The target is a ubiquinone-binding protein from Alphaproteobacteria, and the sequence used here may be only one domain of it.

Target sequence: MTERMRVRHRPEDVFELVSDVRRYPKFIKYLSALRVKDEENFGDVTRLVAEAVARYRFVSEKFTTAVTSDPTARTVEVDLIEGPFNTLRNGWRFEELDDGSTLLSFEIEFEFSNPLLQMLLSANKEKAVHFLIDAFCAEADRRYETVGAAEYDGSDDIVTQRVAK

Starting binder, a 63-residue minibinder: SPSAEDMIVIMFFMASLRKRIEKLEAEIKESGEGSEEKKKKLEELKKKLEKLKRELQKAMEEQ

A model of the two together, with the target as the first chain:
Amino acid sequence: MTERMRVRHRPEDVFELVSDVRRYPKFIKYLSALRVKDEENFGDVTRLVAEAVARYRFVSEKFTTAVTSDPTARTVEVDLIEGPFNTLRNGWRFEELDDGSTLLSFEIEFEFSNPLLQMLLSANKEKAVHFLIDAFCAEADRRYETVGAAEYDGSDDIVTQRVAK
Amino acid sequence: SPSAEDMIVIMFFMASLRKRIEKLEAEIKESGEGSEEKKKKLEELKKKLEKLKRELQKAMEEQ
């Protein structure tokens, strides 16, 4: 599944926000903790291991991911190392639009062993991704200047347009 | 009051608990020794799963 959304922030700012995984618990609902392990740099590409805890009321789950951030490509790639999914992979891409704003692309693939819950979560995948991206956009609004036009001409490449707060 | 986001999160945790229950059931079947502690944990996880199921049902009825 691929989601594409125009956001009124510079690509370098959105990349910085998404790659700054240590700050996620401060603004991602249901993510109660995150600790970075094994951070390495390969040129300007950063690879790290993040241990995170998701919590909802009386339940919690620990999961571990590998996060690769490439500022030249303006991508963040996430692969599951250990967690509640059989498999989980997602990727972010941030492209500059002609008004200085960003076309955010998000891809996600996941697999659970339970077929009913796999079907239900897949049916709600788009909503879940939008809730997540909304959280990042709200944090971007708090952290960075708004850029680009108030309205952006919709095209086949832009699914959603965000309005400045 | 549960939201659409809360319902998605509940479904995620239900899937997670089912995976942990299945793994623990397999460990109990494979091991004879120490299985009482694992059986207590298994019952704890099943109770949590049932509680989440009721919360999901309640959320769906309120929406």

Both the structures and the binding outcomes described here were calculated; none of them was measured.

The first round combined three mutations, F12Q/S16G/E55D. On the binder's first helix, F12 lay against the target's P84 and F85, and S16 hydrogen-bonded to the target's E61. On the second helix, E55 formed a salt bridge with the target's R57. The triple mutant was predicted to stick to the target less well than the baseline, so the starting design stayed in place. Q12 now touched L121 instead of P84 and F85, G16 had almost no contact left, and D55 kept its salt bridge. Losing an aromatic side chain and a hydrogen bond probably hurt, though the round can't separate the two.

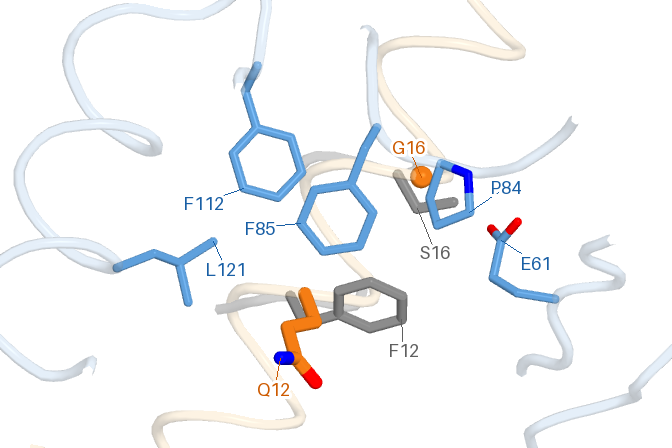
Close-up of F12Q and S16G, with the old side chains in gray, the new ones in orange, and target residues E61, P84, F85, F112 and L121 in blue. The close-ups each come from a single predicted structure, whose polar contacts are dashed; some don't hold up in repeat predictions, and the text doesn't count them.

Next came I8K/L52K, one lysine on each helix. I8 had been nestled among the target's N124, K127, A128 and F131, while L52 covered F58 and V59. The affinity of this variant was estimated to be far lower than that of the baseline, which was kept. The model gave no reliable placement for the mutant, so its new contacts can't be read. A plausible reason is that both lysines put charge where greasy side chains had been, and K8 would also sit near the target's own K127.

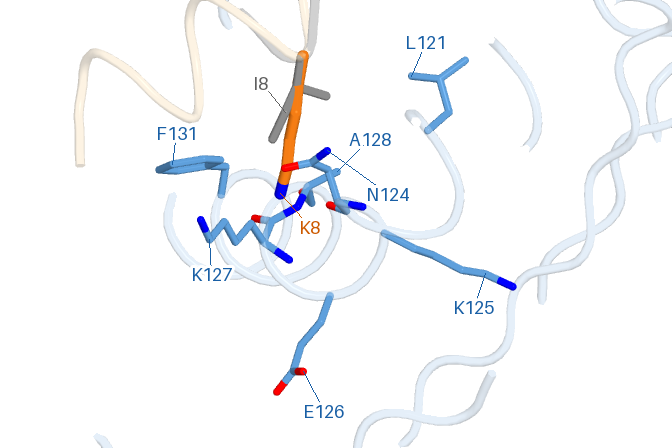
Close-up of I8K laid onto the earlier design's pose, with target residues L121, N124, K125, E126, K127, A128 and F131.

The third round tried A4E/V9I, both on the first helix. A4 had only a glancing contact with the target's F131, and V9 rested on Y30 and Y56. Together the mutations were expected to improve binding, and both were carried forward into a new baseline. E4 formed a salt bridge with K127 and also touched F131; I9 kept both tyrosines. Nearby, the binder's unchanged E5 picked up a salt bridge with K29. The added charge pairing is the likeliest source of the gain, but V9I was never tested alone.

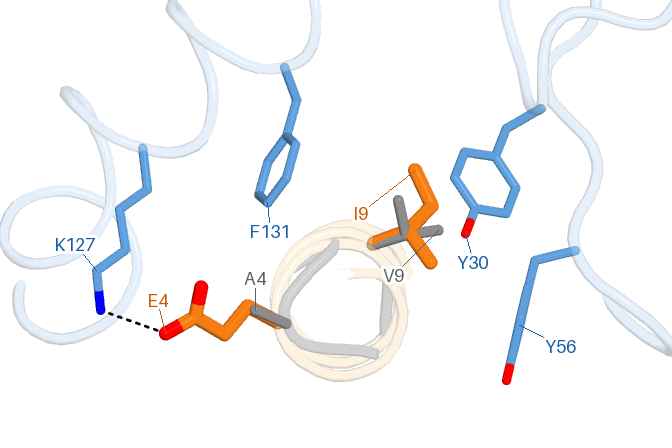
Close-up of V9I and A4E, with target residues Y30, Y56, K127 and F131.

I8S/F13E/L52I followed. I8 still sat among N124, K127, A128 and F131; F13 filled a pocket lined by A54, R55, Y56, V59, S60 and E61; and L52 lay on Y56, F58 and V59. Computationally, the triple mutant bound far less favorably than the baseline, which was retained. The binder docked differently: S8 had no lasting contact, E13 met only M119, and I52 moved to P115 and M119. A glutamate in F13's place would bring negative charge toward the target's E61, which may have helped to drive the shift.

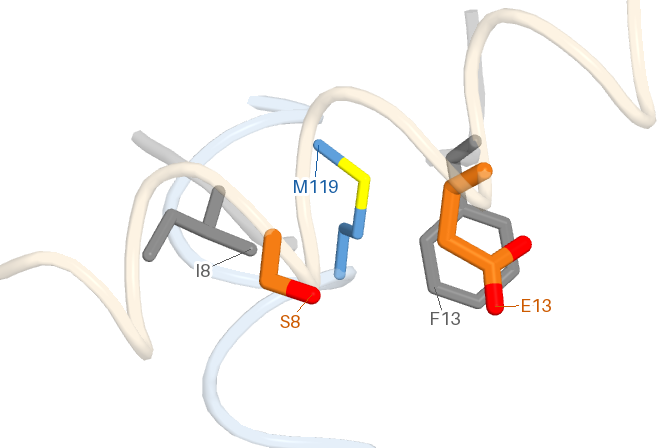
Close-up of F13E and I8S, with the old binder laid onto the new pose and target residue M119.

The fifth round paired I9Y with R20L on the first helix. I9 rested on the target's Y30 and Y56, and R20 held a salt bridge with E61. The double mutant was predicted to stick to the target far less well than the baseline, so neither mutation was kept. Y9 kept Y30 but lost Y56, and L20 could no longer pair with E61. The binder's D6 gained a salt bridge with K29, evidently without making up the difference. Tyrosine's bulk and the lost charge pair are both credible culprits.

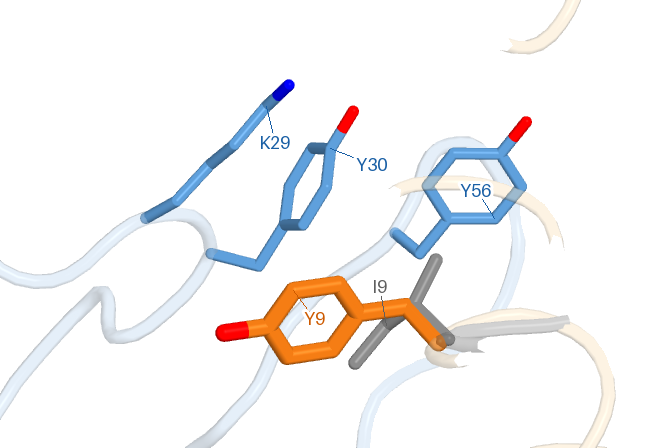
Close-up of I9Y, with target residues K29, Y30 and Y56.

Then came E5A/R18K. E5 made a salt bridge with K29 and touched Y30 and F131; R18, further along the same helix, lay against N114 and L117. The affinity of this variant was estimated to be close to that of the baseline, which stayed unchanged. A5 kept only F131 and K18 only L117, while the binder's D6 took up the salt bridge with K29 and made a backbone hydrogen bond to Y30. That substitution of one acid for another may explain why little changed.

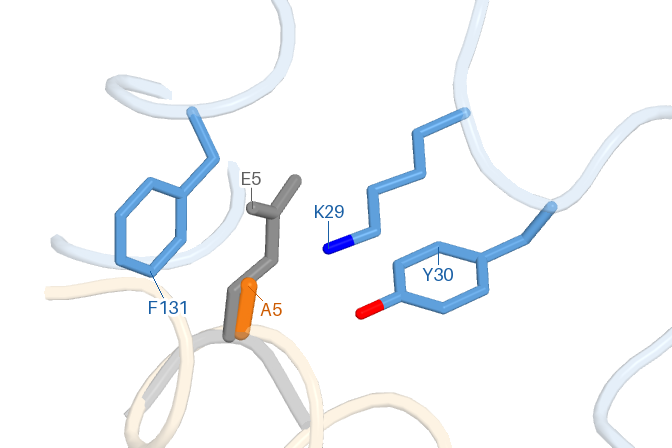
Close-up of E5A, with target residues K29, Y30 and F131.

I10F/R18I was tried next. I10 touched the target's Y56, and R18 touched N114 and L117. The pair was expected to weaken binding severely, and the baseline held. F10 still reached Y56, but I18 had largely let go of its two partners. Contacts also faded elsewhere, including the binder's F12 with F112 and M14 with L117. A larger side chain at position 10 may have disturbed the packing around it, but the contacts alone don't settle the matter.

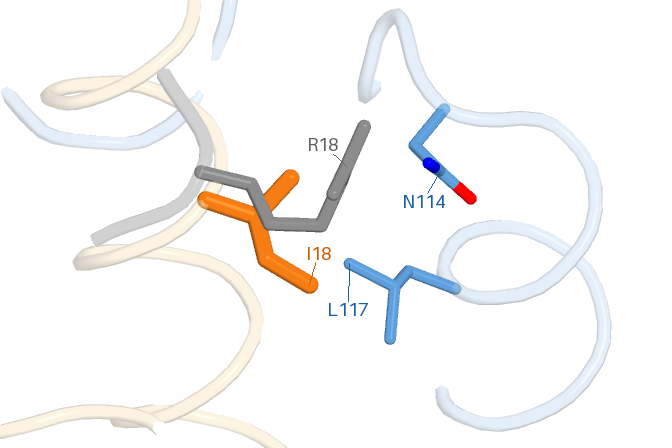
Close-up of R18I, with target residues N114 and L117.

In the eighth round, S1R/E5A/L52W, S1 at the binder's start had only a slight contact with F131. E5 again held K29, Y30 and F131, and L52 covered Y56, F58 and V59. Computationally, this variant bound far less favorably than the baseline, and it was dropped. R1 found no stable partner, A5 kept Y30 and F131, and W52 lost F58. The binder's K48 also lost F58 and V59. Since E5A had been tolerated in other company, the bulky tryptophan is a likelier suspect, though not a proven one.

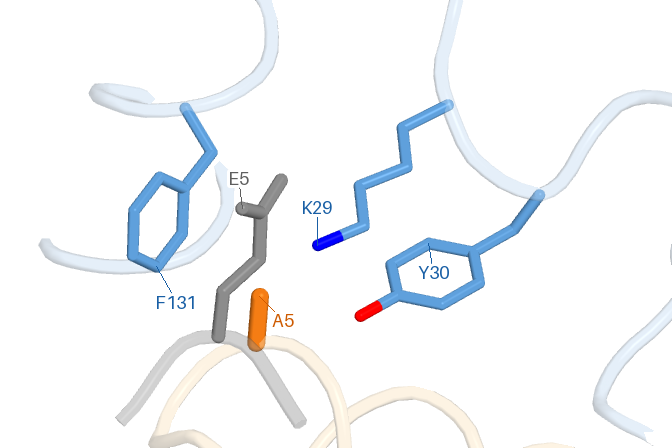
Close-up of E5A, with target residues K29, Y30 and F131.

I8E/I10V returned to the first helix. I8 had its usual neighbors, N124, K127, A128 and F131, and I10 had Y56. The double mutant was predicted to stick to the target far less well than the baseline, which remained. E8 kept only N124, while V10 still touched Y56. Burying a charged group among nonpolar neighbors is costly, and the nearby K127 evidently offered no rescue, since no salt bridge formed.

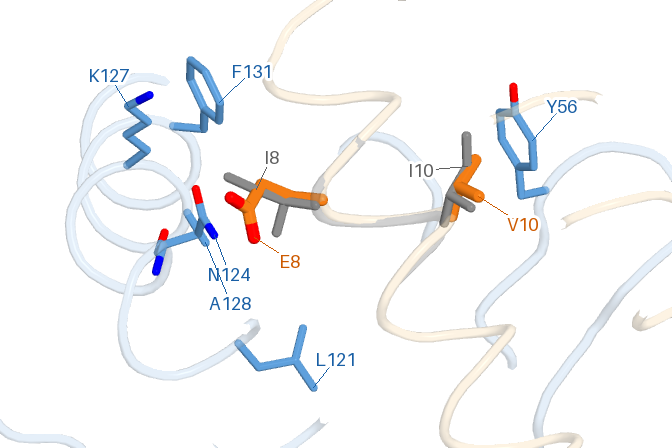
Close-up of I8E and I10V, with target residues Y56, L121, N124, K127, A128 and F131.

The tenth round was F13Y/M14F/R18T. F13 occupied the pocket formed by A54, R55, Y56, V59, S60 and E61; M14 touched L117; and R18 touched N114 and L117. The variant's affinity was estimated to be far lower than the baseline's, so nothing was adopted. Y13 kept every neighbor and even hydrogen-bonded to the backbone of A54 and R55, and F14 kept L117, but T18 nearly lost contact. The contacts don't account for so large a drop; a poor fit for the added hydroxyl is one possibility.

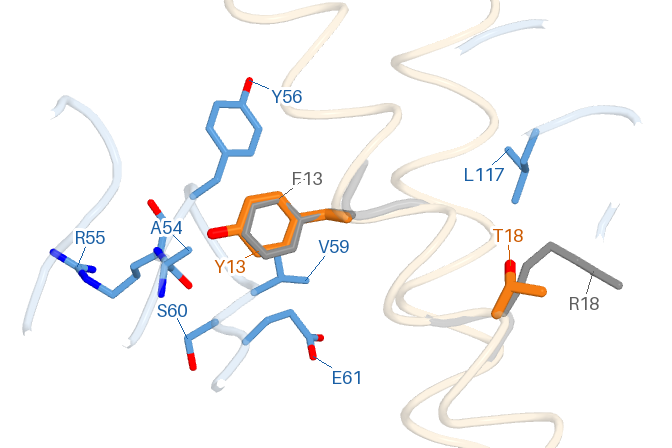
Close-up of F13Y and R18T, with target residues A54, R55, Y56, V59, S60, E61 and L117.

E5L/K48R/K51N spanned both helices. E5 paired with K29 and touched Y30 and F131, K48 lay on F58 and V59, and K51 lay on F58. The set was expected to weaken binding, and the baseline stood. All three new residues kept their predecessors' packing contacts; only the E5–K29 salt bridge disappeared. Its loss may have contributed, but the shorter N51 could have too.

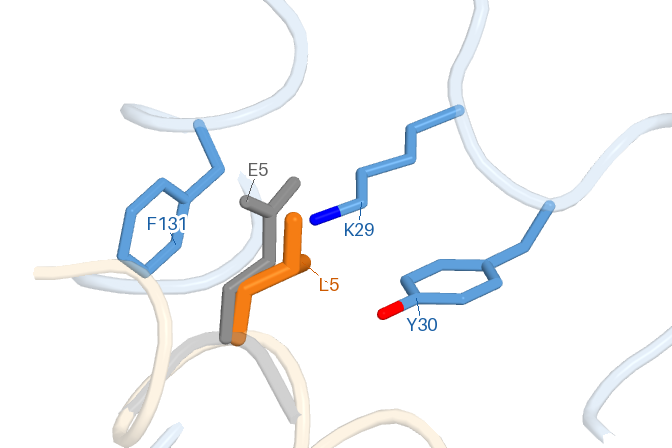
Close-up of E5L, with target residues K29, Y30 and F131.

E5R/E22Y reversed the charge at position 5. E5 had its salt bridge with K29, and E22 only brushed S113. Computationally, the double mutant bound comparably to the baseline, which was left as it was. R5 still lay against K29, Y30 and F131 despite sitting near a like charge, and Y22 had no stable contact. Packing by the long arginine side chain may have offset the repulsion.

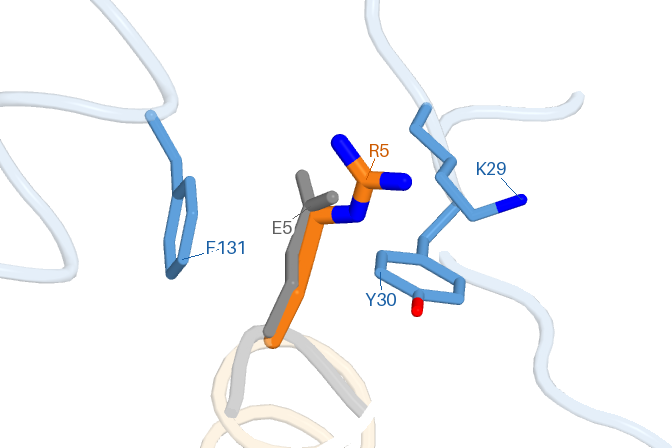
Close-up of E5R, with target residues K29, Y30 and F131.

The next round tested F13L/K23R/K51F. F13 still filled its pocket from A54 to E61, K23 on the first helix had no lasting contact, and K51 on the second touched F58. The triple mutant was predicted to stick to the target better than the baseline, and all three mutations were carried forward. L13 kept A54, R55, Y56 and E61 but gave up V59 and S60. R23 formed a salt bridge with E82, and F51 spread over Y56, R57, F58 and V59. The larger aromatic surface and the new charge pair probably helped, but the round doesn't show how much each mutation gave.

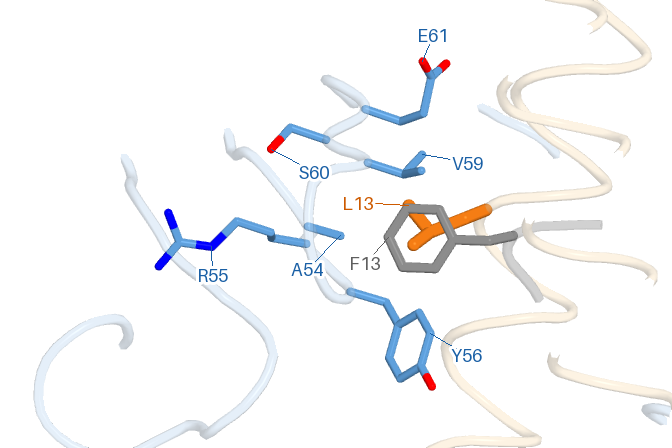
Close-up of F13L, with target residues A54, R55, Y56, V59, S60 and E61.

R18Y/F51I was built on that new baseline. R18 touched N114, and F51 had its four neighbors, Y56 through V59. The affinity of this variant was estimated to be lower than the baseline's, and it was set aside. Y18 gained L117, but I51 kept only V59. The smaller, non-aromatic side chain at position 51 covers less of the target, which probably cost more than Y18 returned.

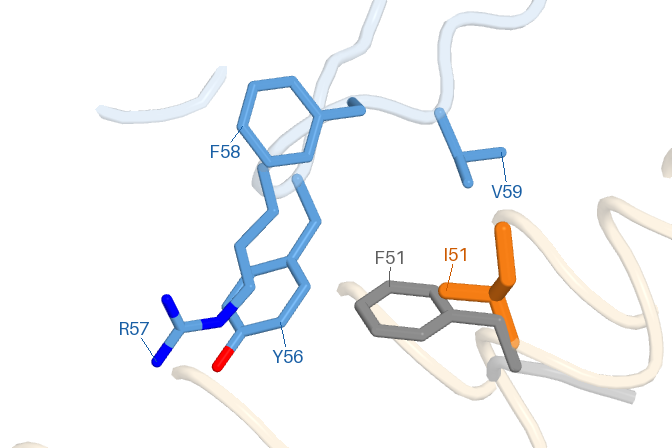
Close-up of F51I, with target residues Y56, R57, F58 and V59.

D6R/I10V went back to the first helix, where D6 formed a salt bridge with K29 and touched Y56, and I10 touched Y56. The pair was expected to leave binding about as it was, and the baseline didn't change. R6 and V10 both kept Y56, while the binder's E5 took over the salt bridge with K29. Having a second acid nearby probably cushioned the charge reversal.

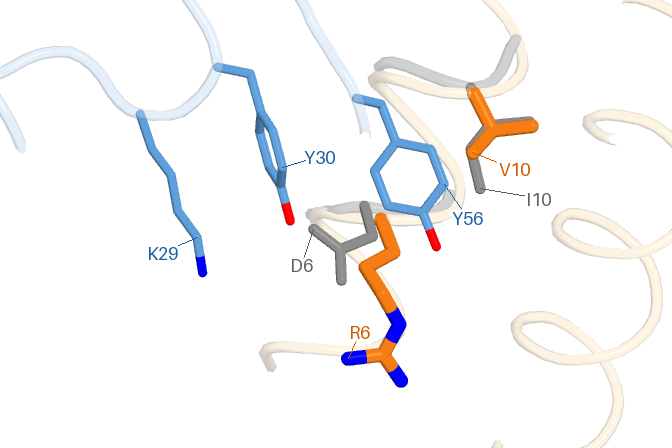
Close-up of D6R and I10V, with target residues K29, Y30 and Y56.

E4Q/F51V touched both ends of the interface. E4 had its salt bridge with K127 and lay on F131; F51 again covered Y56, R57, F58 and V59. Computationally, the double mutant bound less favorably than the baseline, which was kept. Q4 still touched K127 and F131 but, being neutral, lost the salt bridge, and V51 reached only F58. Either loss could explain the result.

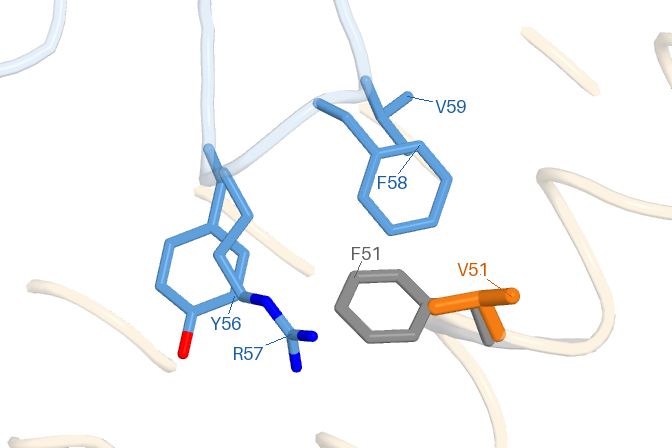
Close-up of F51V, with target residues Y56, R57, F58 and V59.

K19Q/L45A/K48N was the seventeenth round. K19's side chain hydrogen-bonded to the backbone of G83 and F85 and lay on P84, L45 had no lasting contact with the target, and K48 touched V59. The variant was predicted to stick to the target about as well as the baseline, so no change was made. Q19 kept the hydrogen bond to G83 only, and N48 kept V59. Retaining part of each contact may be why so little was lost.

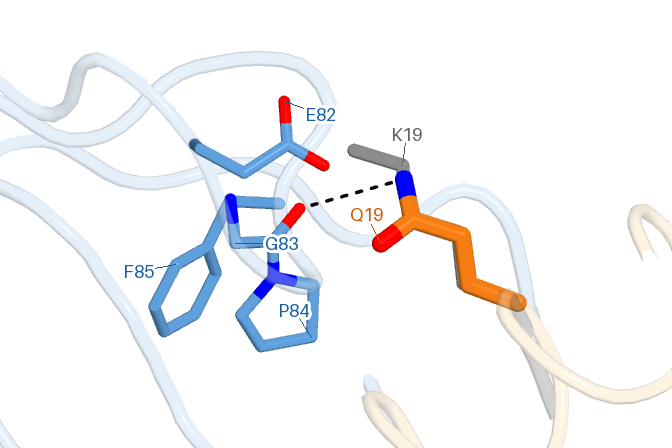
Close-up of K19Q, with target residues E82, G83, P84 and F85.

The best design is therefore the one from the thirteenth round, which carries A4E, V9I, F13L, K23R and K51F. Its binding is predicted to be far better than that of the starting design.

Final binder: SPSEEDMIIIMFLMASLRKRIERLEAEIKESGEGSEEKKKKLEELKKKLEFLKRELQKAMEEQ

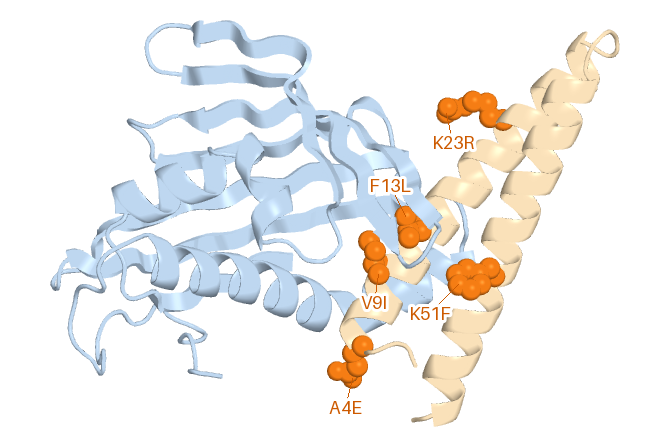
The whole final complex, with the target in pale blue, the binder in pale orange, and the side chains that differ from the start as orange spheres.

The predictions favor a binder whose first helix presents a nonpolar face to this target, with charged residues around its edges. Position 8 wants a greasy side chain against K127, A128 and F131: lysine, serine and glutamate each came with a severe predicted loss, though always alongside another mutation. Position 9 suits isoleucine against Y30 and Y56, and tyrosine there looks risky. Position 10 seems to accept valine as well as isoleucine. At position 13, leucine appeared in a winning set, while glutamate and tyrosine appeared in poor ones. F12 is best left aromatic beside P84 and F85.

On the second helix, position 51 favors phenylalanine over Y56 to V59; isoleucine and valine both reached less of the target and fared worse in their pairs. L52 is best left alone, since lysine, isoleucine and tryptophan all appeared in failing sets.

Around the rim, the predictions favor glutamate at position 4 facing K127, arginine at 20 facing E61, and arginine at 23 facing E82, although none of these was isolated. One acid near K29 seems useful, but positions 5 and 6 can apparently cover for each other. The things to avoid are charge or small polar groups in the nonpolar center, and swaps that shrink the aromatic contact at position 51.